User: The target is a phage baseplate plug family protein from Veillonella.

Target sequence: MYQIELADANDFVTKVTLDGDIYYLHFAWSGTMWTLDVRDSNNIDIVRGIAVRANYPLLLPYSRLLPLKGQLLVIINAKDLDITRSDFVEGRAKLVYMTAEEVEAIATSIS

Starting nanobody, numbered sequentially: DVQLVESGGGLVQPGGSLRLSCAASESISDIFFMAWYRQGPGEQRELVAVIADKGGTYYADSVKGRFTISRDNAKNMVYLLMSNLRPEDTAVYYCNRLGFDPWGQGTQVTVSS

Backbone model:
Amino acid sequence: MYQIELADANDFVTKVTLDGDIYYLHFAWSGTMWTLDVRDSNNIDIVRGIAVRANYPLLLPYSRLLPLKGQLLVIINAKDLDITRSDFVEGRAKLVYMTAEEVEAIATSIS
Amino acid sequence: DVQLVESGGGLVQPGGSLRLSCAASESISDIFFMAWYRQGPGEQRELVAVIADKGGTYYADSVKGRFTISRDNAKNMVYLLMSNLRPEDTAVYYCNRLGFDPWGQGTQVTVSS
């Protein structure tokens, strides 16, 4: 598994390699939560408007739309699971990509 | 912040075993992931093993089948049982909340003939 860095901005795109393929992740702060769009290697939207929630497999509802077998998970360094605008930049939250093998190994803890 | 104190390191011959312990200053029962990392001389910290709150585990390919992570939430303890140790396992080992600050001082493991 590996961490994906979020920028200190309300709207940005970051390039990532997931399962050996290039994707673009578009993050936007709505005023109350982070949202995520997943784009293909041509920067074209595959899935839009994923709510970024802590301790939840973010891609699970979209498995039919995405070729990805892994999951994105937000892990928060606090008991309060609400993610603030600054939690990623300040290191209180981390976005992690987990491969299919990793997800299977710990699946009972993320369901 | 949870304070983490690693112990159980030492000098061991190739093929030997060690059990590392991690004592937490607060309850870990609400902590979703606990992990062991290691750092060799001049290297970056690398993830070794992860254990989730309900017991699911993950291991880096380099240690899979040789290392076992466990947690005892009642005692606020995390363990790493290392077996069939190799010279490349030589590192400072850290217990941590999946890469969050703060880090403990770690415990040195040296595998040498």

Reply: Every structure here is computed, and all outcomes are inferred from those structures rather than measured.

User: What does Phe100→Thr do in the binder's CDR3?

Reply: It is expected to reduce affinity. Phe100 rests against target Ile75 to Asn77 and Gly91 to Lys94, while the threonine design has no reliable placement. The short, polar side chain probably cannot cover that surface as the ring does.

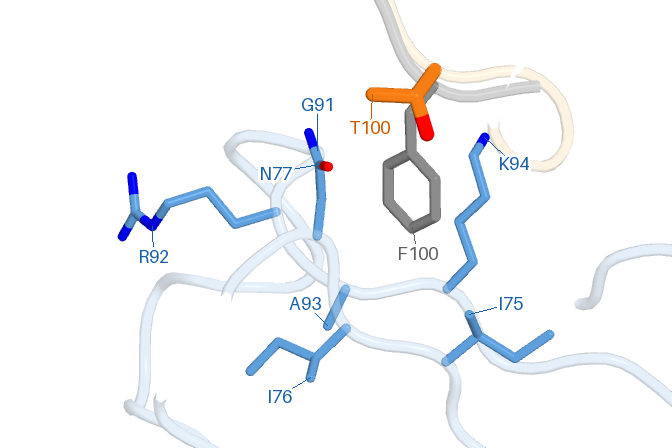
Phe100→Thr on the earlier pose near Ile75 and Lys94, with the old side chain gray, the new one orange and target residues blue. These views use one predicted model apiece and draw its polar contacts as dashes; the text goes by what most predictions agree on, which may be fewer bonds.

User: And Arg97→Ser, also in CDR3?

Reply: This is predicted to bind far better and becomes the best design so far. Serine keeps the hydrogen bond to target Asn77 without arginine's bulk. That may let CDR1 approach: binder Asp30 now meets target Ala78, while binder Ile31 packs against Asn77 and the Phe32 backbone hydrogen-bonds to it.

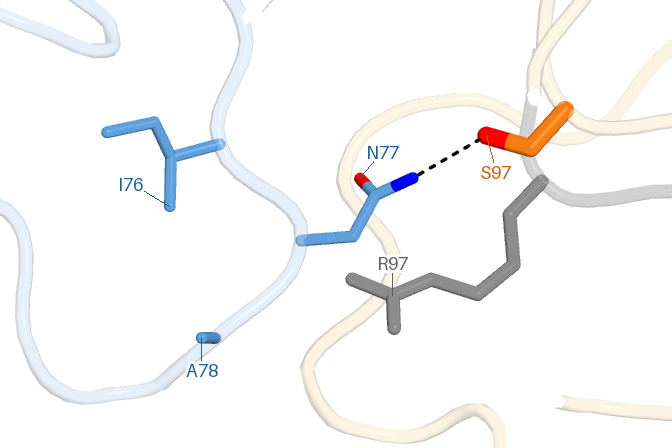
Arg97→Ser beside target Ile76, Asn77 and Ala78.

User: With Ser97 in place, what about Asp30→Ala, Gly55→Asn and Phe100→Tyr?

Reply: The design scores far below the best so far, with no dependable pose. Alanine cannot keep Asp30's salt bridge to target Lys79, asparagine adds bulk near target Ser109, and tyrosine brings a hydroxyl to the ring lying on target Ile75 and Lys94. Any of these could be responsible.

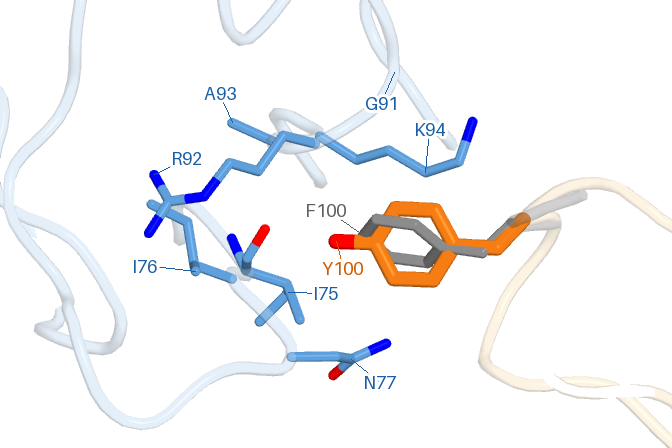
Phe100→Tyr on the earlier pose, near target Ile75 and Lys94.

User: How about Asp30→Glu, Ile31→Thr and Phe100→Ser?

Reply: Together they rank far worse, and the binder's position becomes uncertain. Glutamate retains the charge that pairs with target Lys79, but threonine is less hydrophobic against target Asn77, and serine removes the ring. Losing the ring is a plausible cause, given the Thr100 result, though it is not isolated here.

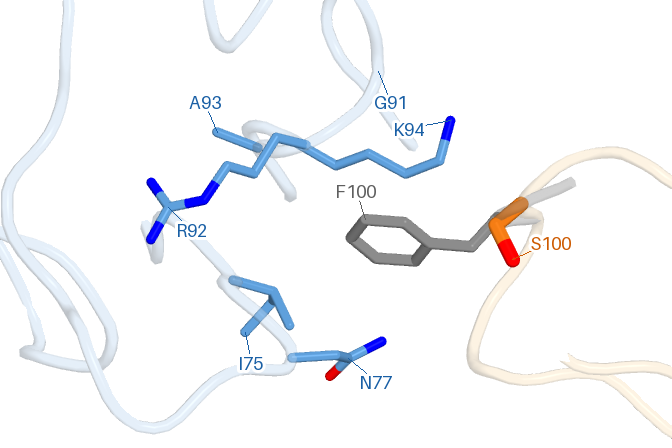
Phe100→Ser on the earlier pose, near target Ile75 and Lys94.

User: What happens with Ile31→Leu in CDR1?

Reply: It is computed to be unfavorable. Leucine still packs against target Asn77, which binder Phe100 now also touches, so the contacts do not explain the drop.

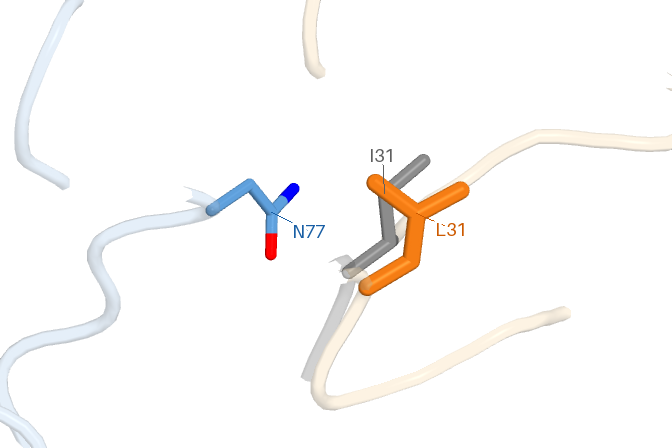
Ile31→Leu next to target Asn77.

User: And Gly56→Leu in CDR2?

Reply: A large reduction in affinity is expected, and no convincing pose emerges. The Gly56 backbone hydrogen-bonds to target Ser109, a close approach that probably leaves little room for leucine.

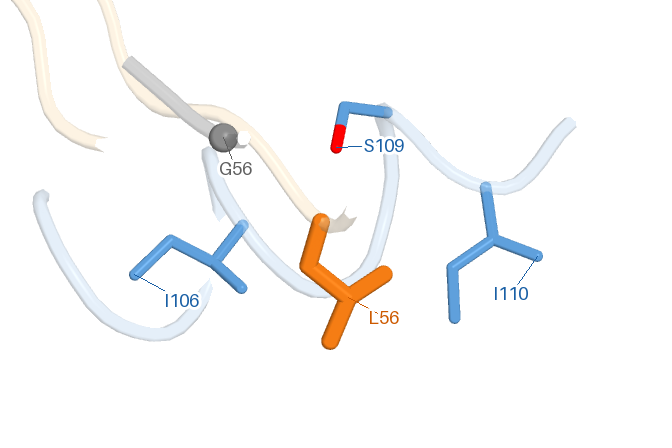
Gly56→Leu near target Ile106, Ser109 and Ile110.

User: What about the smaller Gly56→Val?

Reply: It too ranks far worse, without a reliable placement. Valine branches right beside the backbone, so it may crowd the target helix at Ser109 or resist a loop shape that glycine adopts easily.

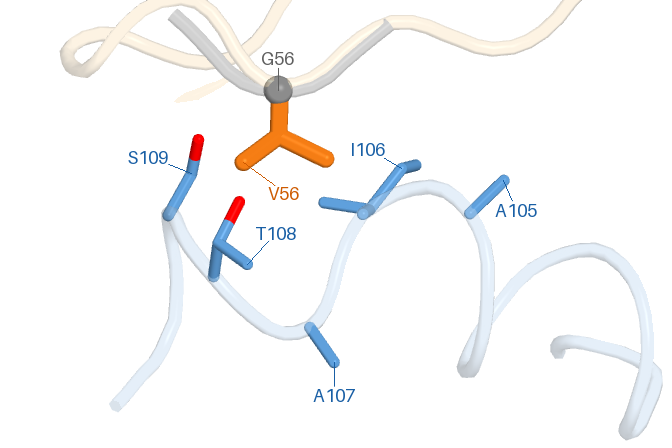
Gly56→Val on the earlier pose, beside target Ala105 to Ser109.

User: How do Ile31→Thr, Phe32→His and Leu98→Val fare together?

Reply: They are predicted to bind worse. Thr31 and Val98 keep the contacts with target Asn77 and Met1, respectively. His32 adds hydrogen bonds to target Asn55 and the Ile76 backbone but gives up phenylalanine's packing on Ile75, and binder Phe33 loses target Met98. The new polar bonds may not repay the lost hydrophobic contact, though no single substitution can be blamed.

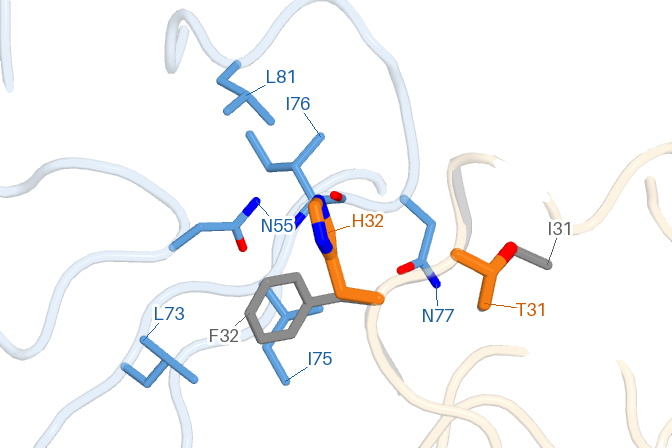
Phe32→His and Ile31→Thr near target Asn55, Ile75, Ile76 and Asn77.

User: What does Phe32→Asn do alone?

Reply: It ranks about level, so Phe32 stays. Asparagine trades packing on target Asn55 and Ile75, and the backbone bond to Asn77, for a hydrogen bond to Asn55. Binder Phe33 gains target Ile110, and binder Val50 exchanges target Met1 for Ile106, which may compensate. An aromatic ring seems dispensable at 32.

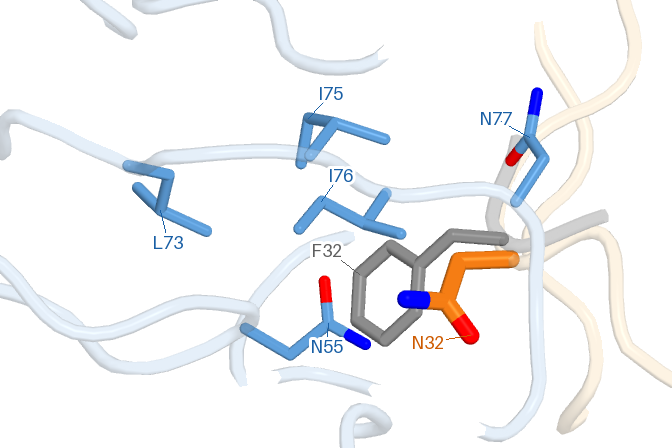
Phe32→Asn near target Asn55, Ile75 and Asn77.

User: And Gly56→Ile?

Reply: It scores far below the best design so far, with no settled pose to preserve the backbone bond to target Ser109. As with leucine and valine, a branched hydrophobic side chain appears not to fit.

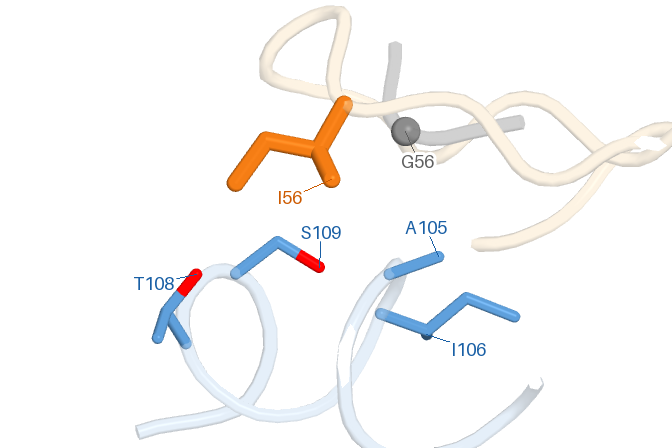
Gly56→Ile near target Ala105, Ile106 and Ser109.

User: What about Gly99→Asp in CDR3?

Reply: It is computed to be strongly unfavorable. Glycine only grazes target Lys94, whereas aspartate forms a salt bridge with it. However, the binder shifts: its Asp30 leaves target Ala78 and Lys79, and its Ile31 leaves target Asn77, which the binder's N-terminus meets instead. The new charge pair seems to cost the CDR1 fit.

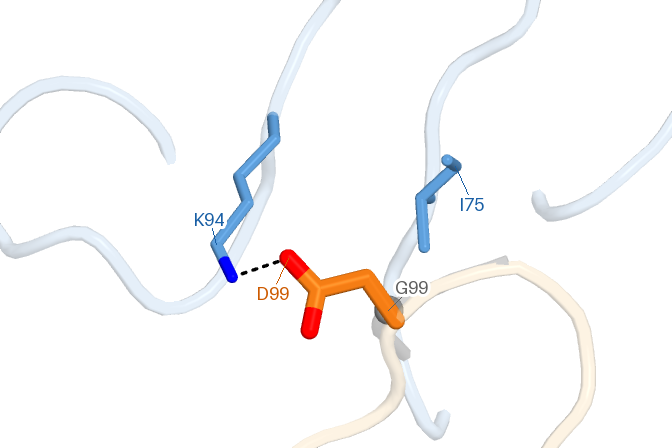
Gly99→Asp near target Ile75 and Lys94, with the old binder laid onto the new pose.

User: And Gly55→Asp in CDR2?

Reply: The design is predicted to bind much worse and cannot be placed with confidence. Gly55 just brushes target Ser109, so aspartate may add unwelcome bulk and charge there, or restrict a turn that needs glycine's flexibility.

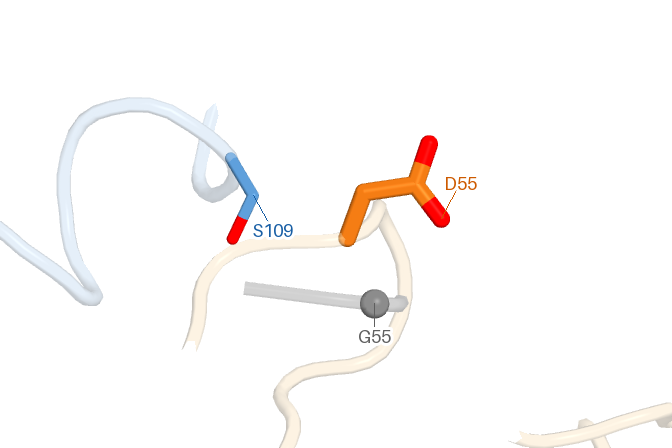
Gly55→Asp beside target Ser109.

User: What comes of Asp30→Gly, Ala52→Ser and Ser97→Arg?

Reply: They rank far worse, leaving no trustworthy pose. Glycine removes the salt bridge to target Lys79, serine adds polarity near target Ile106 and Ser109, and arginine restores bulk at target Asn77. The earlier Arg97 comparison suggests that the reversal contributes, but the others may too.

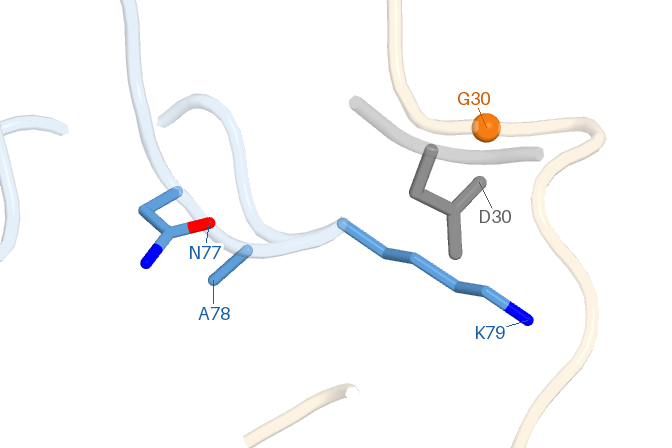
Asp30→Gly near target Asn77, Ala78 and Lys79.

User: How does Tyr58→Leu do in CDR2?

Reply: It is expected to enhance affinity and is now the best design so far. Tyrosine spans target Glu101, Glu102, Ala105 and Ile106, while leucine packs only against Glu102. The smaller side chain may let the loop settle closer, since binder Ala52 now packs on target Ile106 and binder Asp53 hydrogen-bonds to target Ser109. Binder Asp61 also no longer sits near the like charge of target Glu101.

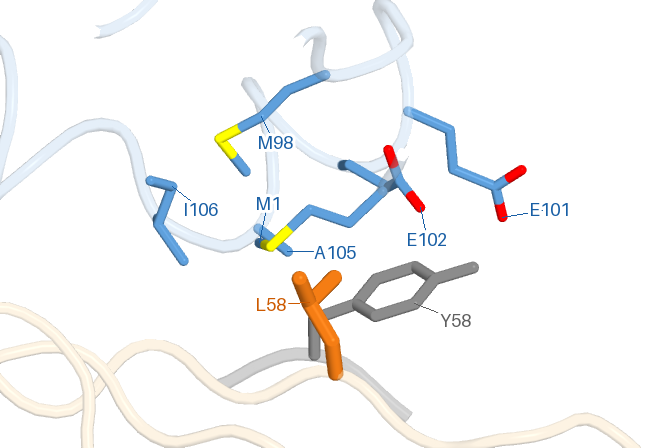
Tyr58→Leu near target Glu101, Glu102, Ala105 and Ile106.

User: Keeping Leu58, what about Asp53→Pro?

Reply: It scores far below that design. Proline loses the hydrogen bond to target Ser109 and makes no lasting contact. Its rigid ring may distort CDR2, and CDR1 loosens too: binder Asp30 leaves target Ala78, and binder Phe32 leaves target Ile75 and Ser109.

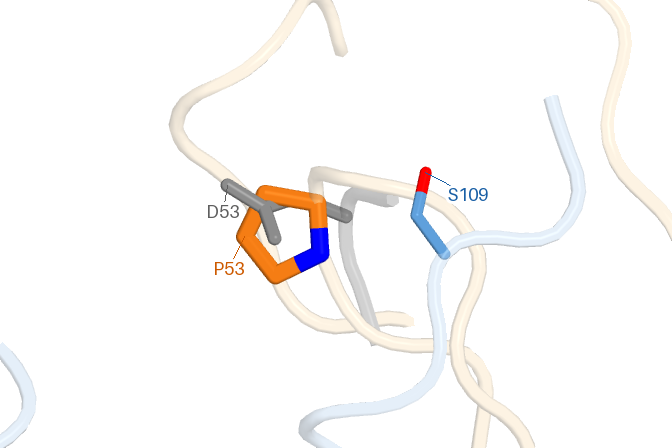
Asp53→Pro beside target Ser109.

User: And Phe32→Leu, Lys54→Ser and Asp101→Glu?

Reply: The combination is predicted to bind better, making it the best design so far. Leu32 retains target Asn55, Ile75 and the backbone bond to Asn77, but releases Ser109 and Ile110. Ser54 touches target Ile110 where lysine contacted Ser109, and the binder's Thr57 backbone now bonds to Ser109. Residue 101 makes no steady contact in either form. Smaller side chains may ease the fit, but the credit cannot be divided.

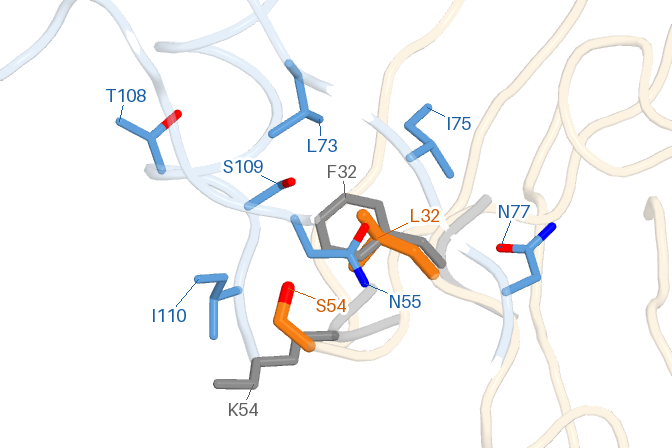
Phe32→Leu and Lys54→Ser near target Asn55, Ile75, Ser109 and Ile110.

User: From there, what about Asp30→Ser, Gly56→Ser and Leu58→Phe?

Reply: This is computed to be unfavorable. Ser30 keeps target Ala78 but loses Lys79. Ser56 packs on target Ile106, which glycine only skims, and Phe58 regains tyrosine's broad footprint on the helix. Yet binder Thr57 loses its backbone bond to target Ser109, and binder Leu32 leaves target Ile75. Added bulk may displace CDR2, although the substitutions are not separated.

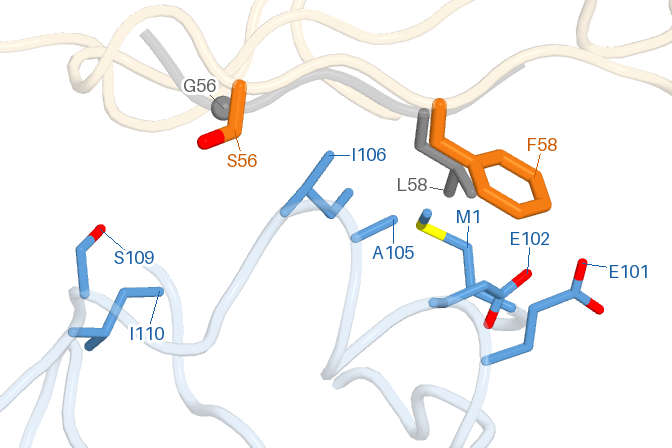
Leu58→Phe and Gly56→Ser near target Glu102, Ile106 and Ser109.

User: Which design is best overall, and what does this target want?

Reply: The best carries Phe32→Leu, Lys54→Ser, Tyr58→Leu, Arg97→Ser and Asp101→Glu. It is predicted to bind far better than the start, in a confidently modelled pose.

Its sequence: DVQLVESGGGLVQPGGSLRLSCAASESISDILFMAWYRQGPGEQRELVAVIADSGGTLYADSVKGRFTISRDNAKNMVYLLMSNLRPEDTAVYYCNSLGFEPWGQGTQVTVSS

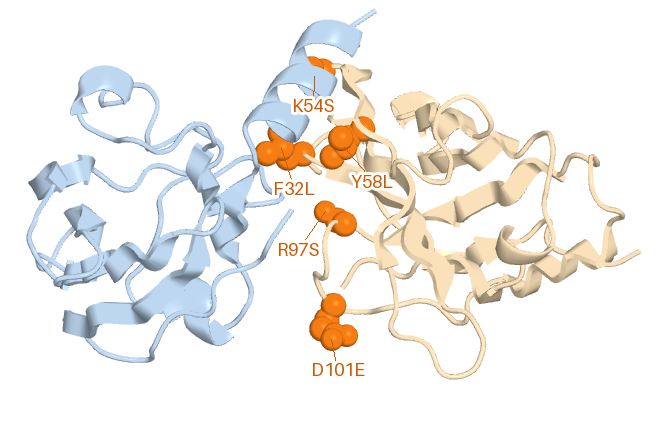
The whole final complex, with the target pale blue, the binder pale orange and side chains that differ from the start as orange spheres.

The predictions favor hydrophobic cover of the target's Leu73 and Ile75 strand, supplied by binder Leu32, Phe33 and Phe100, with Leu98 against target Met1. Position 32 also tolerates asparagine, whereas 100 prefers phenylalanine to threonine. Around target Asn77, they favor a small hydrogen-bonding serine at binder position 97 and isoleucine at 31. Binder Asp30 lies by target Lys79, though its role is never isolated.

Along the target helix from Glu102 to Ser109, they favor a compact CDR2, with glycines at 55 and 56, leucine rather than a ring at 58, and a hydrogen bond to Ser109. They disfavor arginine at 97, branched side chains at 56, aspartate at 55 or 99, and proline at 53. An added salt bridge or a broader footprint is not predicted to help when the neighboring loops lose their fit.